# Two Helices on a Mixed Surface: Matching Side Chains to a Response Regulator

## The surface and the starting binder

The target is a response regulatory domain-containing protein from an unclassified member of the Verrucomicrobiota. Domains of this family typically act as switches in bacterial signalling.

Target sequence: MSDERTRDSYNSGRRLRILVVEDHSDTLQALSRLLSHFGHEISLADGAQNALNIINSKEFDVVLCDIALPDGSGYDVIAEAKRRRPIKAVALTGFSATEDIERGKKAGFDFHLSKPVDFHELRAVLGQIAA

The site poses a mixed chemical problem. Greasy side chains, F95, P116, A30, L34 and F119, lie among charged and polar ones: the acids D26 and D118, the base R33, and the histidines H24, H37 and H120. A binder must cover the first group without stranding the second.

The starting binder is a small protein of three helices.

Starting binder: SKKREKAEKLMKEIEERAKKLPPPKKEKAEKSLNQIYVLKEELDDDDDFDIIYNLLKIVERFMNQ

Its second and third helices do the work. On helix 2, the binder's K28 reaches target residues F95, S114 and P116, K31 pairs with D118, and Q35 bonds to D118 and F119. On helix 3, L55 covers A30 and F119, R61 pairs with D26, and F62 rests on F95 and P116.

Every structure and every outcome below is a model's prediction, not a measurement, so experiments could disagree. Each design is compared with the parent, the best design so far.

## Helix 3 beside D26 and F95

The first design carries two mutations on helix 3, I58V and E60L, and the pair is favored by the calculation. V58 still sits against the target's D26 and T27, as I58 does, and position 60 has no steady contact with the target before or after. Nearby, K57 gains contact with D26 while L39 loses L34. These small changes don't explain the gain, and the two mutations are not separated. Both stay in the parent.

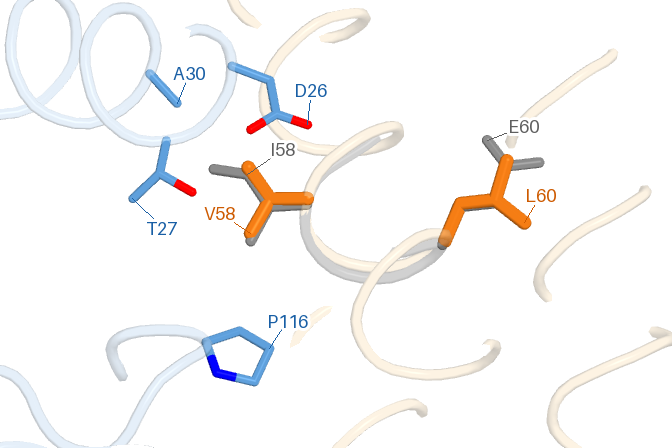
I58V and E60L, with the old side chains in gray, the new ones in orange, and the target's D26, T27, A30 and P116 in blue. Each close-up shows one of several predicted models, with close polar atoms joined by dashes; the discussion ignores those that don't recur across predictions.

The next design makes the mutation F62Y, near the end of helix 3, and it is inferior by the score. Y62 still covers the target's F95 and P116, but P24 and K28 on helix 2 both lose their contact with F95. One likely reason is that tyrosine brings a polar hydroxyl to a greasy patch. The parent keeps F62.

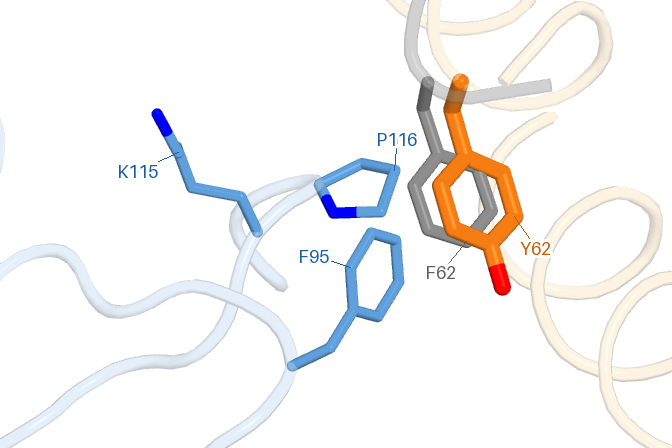
F62Y beside the target's F95, K115 and P116.

## K28 beside S114 and P116

K28L, on helix 2, is predicted to diminish binding. In the parent, K28 lies along the target's F95 and P116 and also hydrogen-bonds to S114 and to the backbone of P116. L28 keeps only the contact with F95. Leucine cannot form hydrogen bonds through its side chain, which probably accounts for the loss, even though D50 gains a salt bridge with the target's R33. K28 remains.

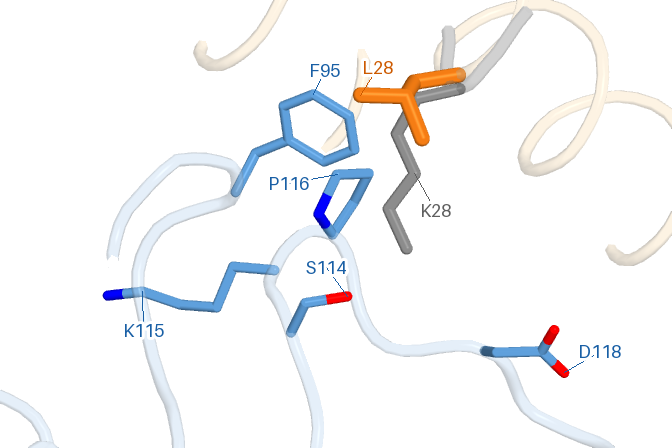
K28L with the target's F95, S114, K115, P116 and D118.

At the same position, K28Y is also disfavored by the calculation. Y28 is a closer substitute: it covers F95, K115 and P116 and still bonds to the backbone of P116. What it lacks is the hydrogen bond to the target's S114, and Q35 trades its bond with D118 for one to the backbone of V117. The missing S114 bond, common to both replacements, may be what costs them. The parent is unchanged.

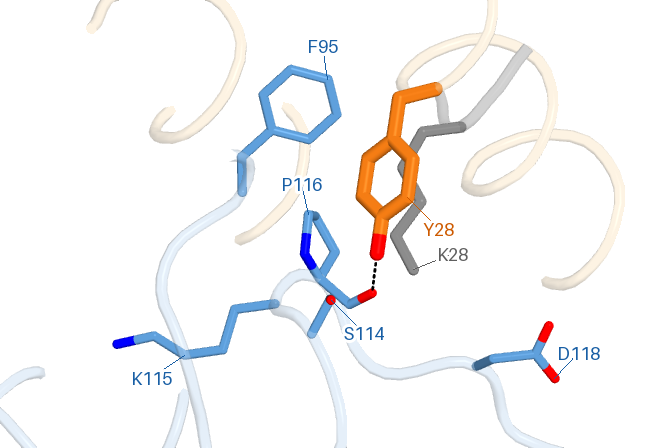
K28Y with the target's F95, S114, K115, P116 and D118.

## Helix 3 across A30 and D26

L55V, in the middle of helix 3, leaves the score about where it was. L55 covers the target's A30 and F119; the shorter V55 only grazes A30. Elsewhere, Q35 gains H120, L39 gains L34 and L43 gains H37, which may offset the smaller side chain. With no clear advantage, V55 is not carried forward.

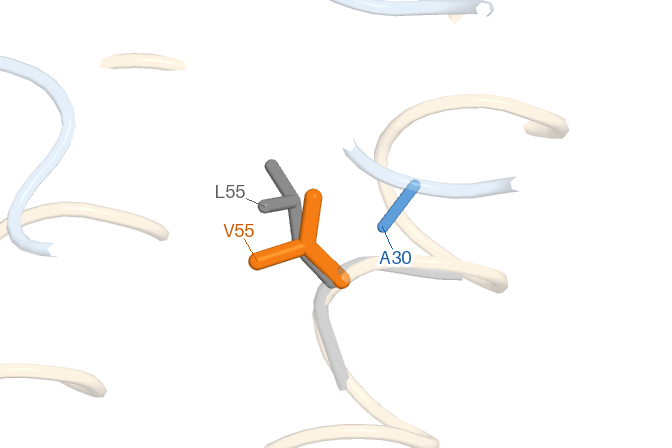
L55V near the target's A30, with the old binder laid onto the new pose.

R61E, further along helix 3, is inferior by the score. R61 forms a salt bridge with the target's D26, hydrogen-bonds to T27 and rests on H24. E61 keeps H24, now with a hydrogen bond, but loses the other two. The mutation puts a negative charge where a positive one had paired with an acid, a likely reason for the drop. K57 takes up a salt bridge with D26, yet the prediction still falls. R61 stays.

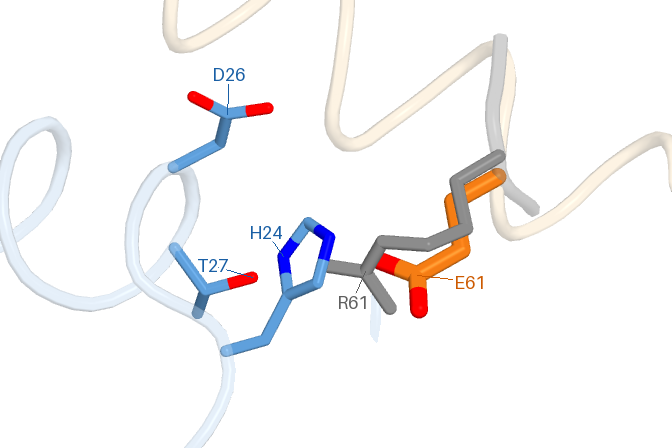
R61E with the target's H24, D26 and T27.

Back at position 55, L55M is predicted to boost binding. M55 covers the same two target residues as L55, A30 and F119, while its neighbor N54 moves from A30 to D26. The list of contacts hardly changes, so it gives little explanation; methionine's longer, more flexible side chain may simply fit better here. M55 joins the parent.

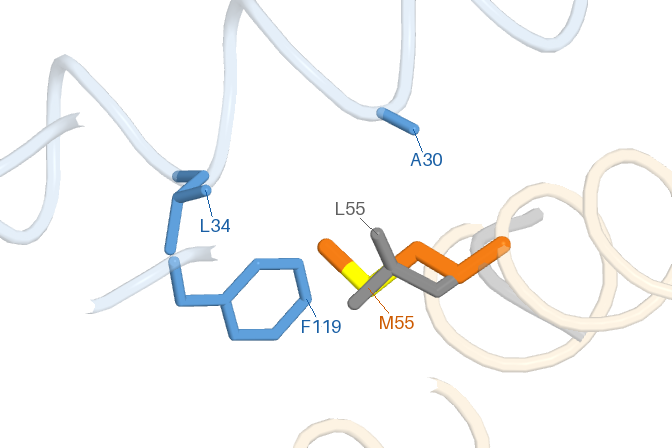
L55M with the target's A30, L34 and F119.

Two mutations come together in the next design, M55A and K57I, and the combination is strongly disfavored by the calculation. A55 makes no steady contact with the target, whereas I57 rests on D26, which K57 only grazes in the parent. The whole pose shifts, and helix 2 loses both K31's salt bridge and Q35's hydrogen bond to D118. Alanine's small size is a plausible cause, but the design cannot divide the blame between the two mutations. Neither is kept.

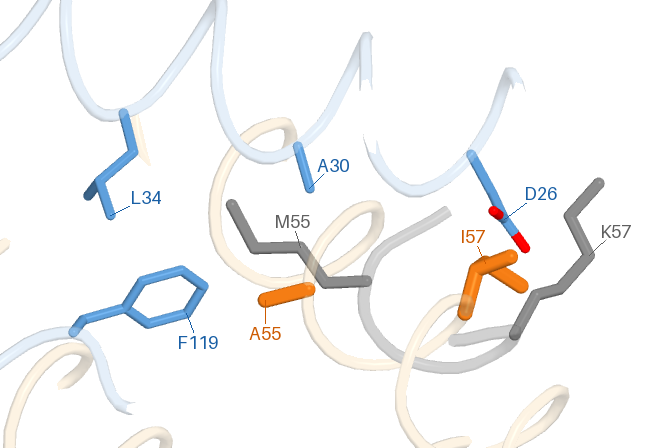
M55A and K57I with the target's D26, A30, L34 and F119.

## Helix 2 along S114 to H120

K28Q returns to the start of helix 2, and it is predicted to diminish binding. Q28 still covers the target's F95 and P116, but both of K28's hydrogen bonds, to S114 and to the backbone of P116, are gone. Glutamine is polar but shorter and uncharged, so it seems a poor stand-in for lysine. Further away, E42 also loses its hydrogen bond to H37. The parent retains K28.

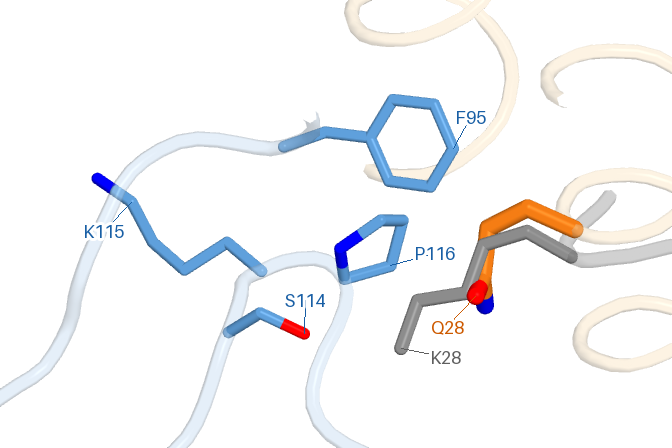
K28Q with the target's F95, S114, K115 and P116.

Q35E, two turns further along the helix, is far inferior by the score. Q35 hydrogen-bonds to the target's D118 and to the backbone of F119. E35 still bonds to backbone there, at F119 and H120, but its negative charge now lies close to that of D118. Repulsion between the two acids is the likely problem. The pose also shifts, and K28 loses F95 and its bond to the backbone of P116. Q35 is retained.

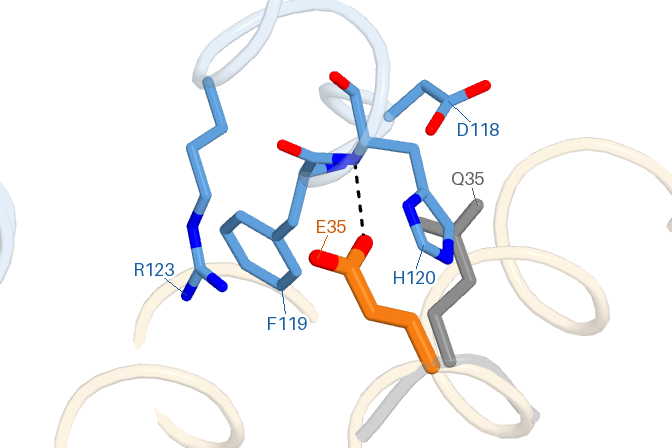
Q35E with the target's D118, F119, H120 and R123, the old binder laid onto the new pose.

## The outer contacts: F95, H37 and H24

F62L, at the end of helix 3, is heavily disfavored by the calculation. F62 rests on the target's F95 and P116; L62 keeps F95 but touches K115 in place of P116. The pose moves, P24 loses F95, and K28 gives up its bonds to S114 and the backbone of P116. Leucine is greasy but not aromatic, so a flat ring may matter against F95 and P116. F62 stays in place.

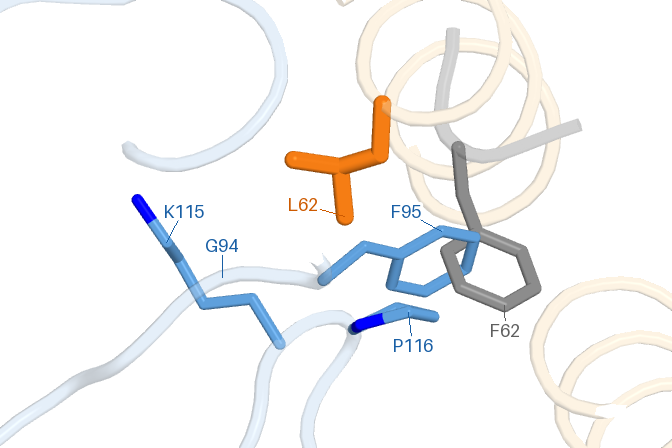
F62L with the target's G94, F95, K115 and P116.

E42L, near the end of helix 2, is predicted to diminish binding by a wide margin. E42 hydrogen-bonds to the target's H37, a bond leucine's side chain cannot make, and L42 only brushes Y10. L39 also loses H37, and N54 loses D26. Swapping a polar partner for a greasy one beside a histidine probably contributes to the fall. The parent keeps E42.

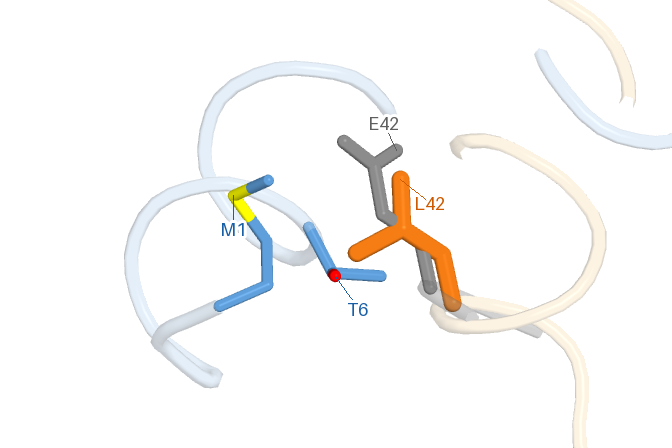
E42L near the target's M1 and T6, the old binder laid onto the new pose.

R61Y, on helix 3, is inferior by the score. Y61 still rests on the target's H24, but the salt bridge with D26 and the hydrogen bond to T27 disappear. As with R61E, the positive charge facing D26 is lost, which fits both results. On helix 2, K31 moves its salt bridge from D118 to E121, and Q35 loses its bond with D118. R61 remains in the parent.

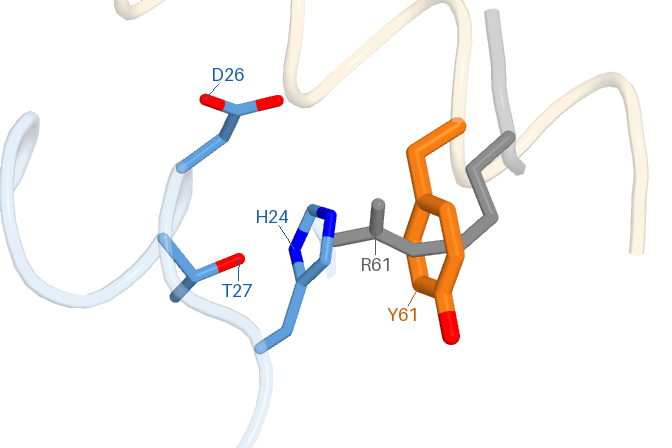
R61Y with the target's H24, D26 and T27.

## Around R33, L34 and H37

The next design pairs D48G, at the start of helix 3, with M55L, and the two together are strongly disfavored by the calculation. D48 forms a salt bridge with the target's R33, and G48, with no side chain, cannot. L55 now only grazes A30 and L34. E42 and L39 lose H37 as well. The lost charge pair is a reasonable suspect, but the mutations are not tested apart. The parent keeps D48 and M55.

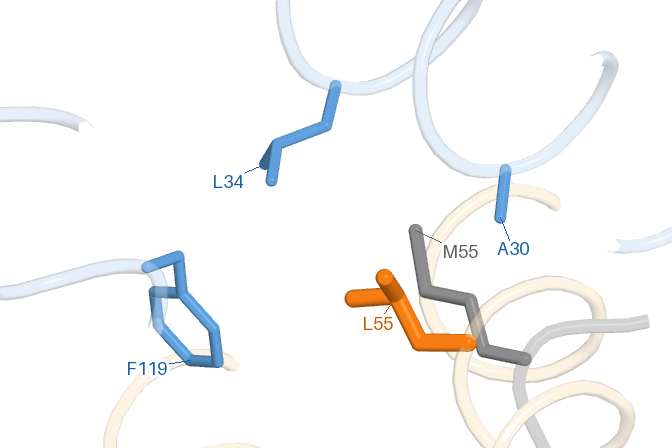
M55L, from the design that also carries D48G, with the target's A30, L34 and F119.

L39F, on helix 2, is favored by the calculation. L39 sits against the target's H37 and F119; F39 holds both and adds R33 and L34. A larger, aromatic side chain covers more of this mixed patch, the probable source of the gain. F39 enters the parent.

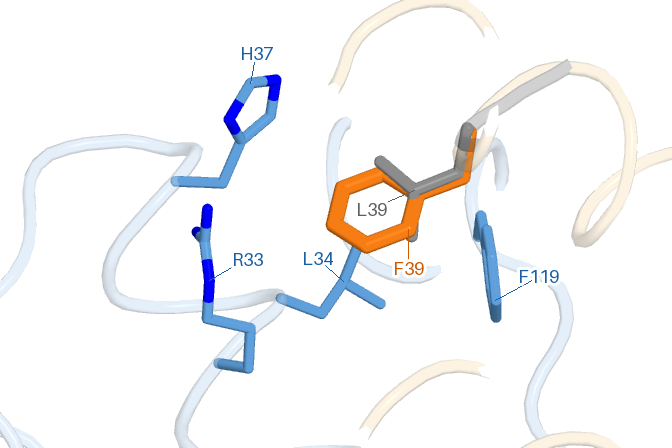
L39F with the target's R33, L34, H37 and F119.

L43I, in the loop after helix 2, is neither favored nor disfavored to any real degree. Both L43 and I43 only graze the target's R33, and the two side chains are alike in size and greasiness, so little change is expected. F39 does lose its contact with F119. The parent stays as it is.

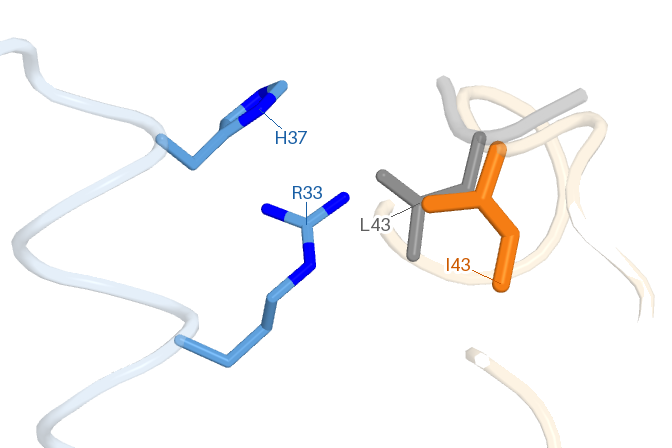
L43I with the target's R33 and H37.

## Helix 2, from K25 to I36

Two mutations on helix 2, K25E and Q35L, make up the next design, which is far inferior by the score. K25 rests on the target's F95, and Q35 bonds to D118 and the backbone of F119. The model finds no reliable placement for the changed binder, so new contacts cannot be read. Leucine cannot replace Q35's hydrogen bonds, but K25E may matter as much. Both original residues stay.

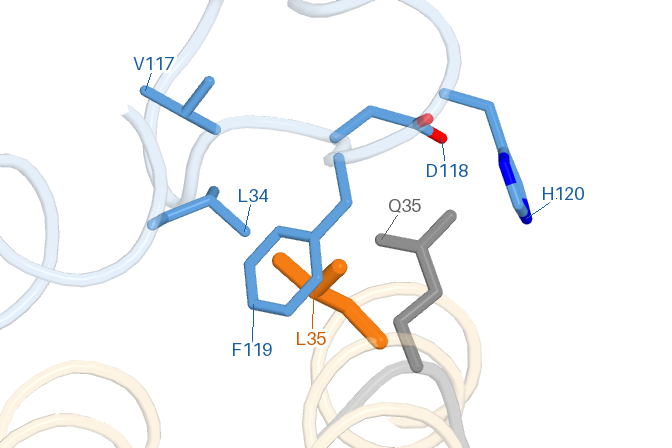
Q35L, from the design that also carries K25E, with the target's L34, V117, D118, F119 and H120, laid onto the earlier design's pose.

I36G, next to Q35, is predicted to diminish binding severely. I36 makes only slight contact with the target's F119, so that contact alone hardly explains the size of the drop. Here too the predicted complex becomes too uncertain to interpret. Glycine has no side chain and tends to loosen helices, so the damage may lie in the binder itself. I36 is kept.

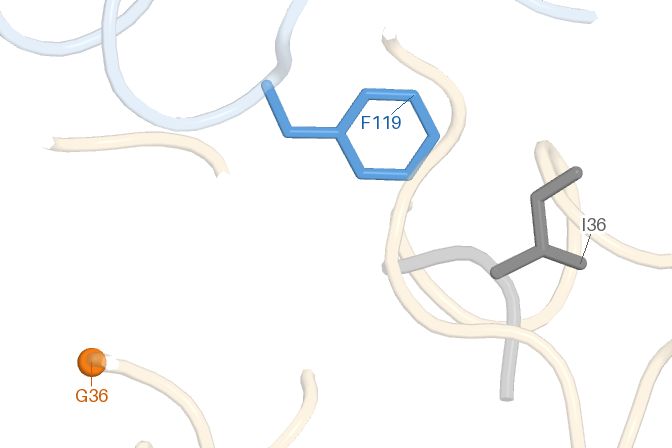
I36G near the target's F119, laid onto the earlier design's pose.

## The final design

The best design overall is the starting binder with I58V, E60L, L55M and L39F. By the score it is far superior to the start, and its modelled interface is confident.

Final binder: SKKREKAEKLMKEIEERAKKLPPPKKEKAEKSLNQIYVFKEELDDDDDFDIIYNMLKVVLRFMNQ

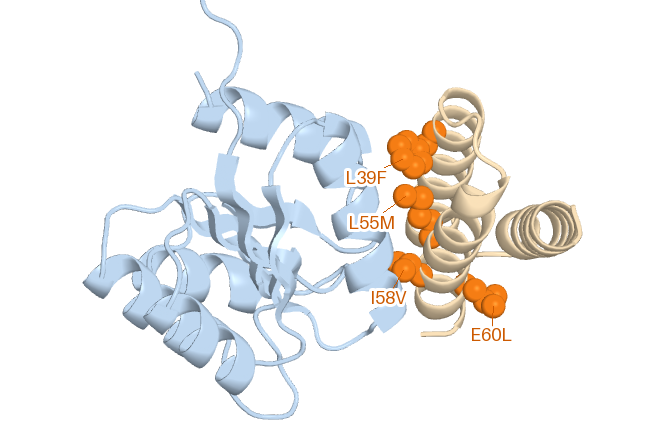
The whole final complex, target in pale blue and binder in pale orange, with the side chains that differ from the start as orange spheres.

## What this surface wants from a binder

The predictions favor a binder that answers each part of the surface in kind. Beside F95, S114 and P116, they favor lysine at position 28: leucine, tyrosine and glutamine all rank lower, and all lose the bond to S114. Phenylalanine suits position 62, where tyrosine ranks lower and leucine much lower.

Near the target's acids, charge matters. Arginine at 61 pairs with D26, and neither glutamate nor tyrosine replaces it. At 35, facing D118, neutral glutamine is favored and glutamate is best avoided; leucine also looks poor, though it is tried only alongside K25E. Glutamate at 42, bonded to H37, is preferred to leucine.

Across the greasier middle, side chains with reach do well. Phenylalanine at 39 improves on leucine, and methionine at 55 improves on leucine, which valine roughly matches. Alanine at 55 looks risky, but it is seen only with K57I. D48, opposite R33, seems worth keeping, though its loss is tested only alongside M55L.

Some positions matter in other ways. Isoleucine at 36 barely meets the target, yet glycine there is strongly disfavored, while position 43 accepts leucine or isoleucine. V58 and L60 help as a pair, for reasons the contacts leave open.

In short, the predictions favor keeping the charge pairs and hydrogen bonds at the rim, filling the middle with larger greasy side chains, and avoiding an acid placed against an acid.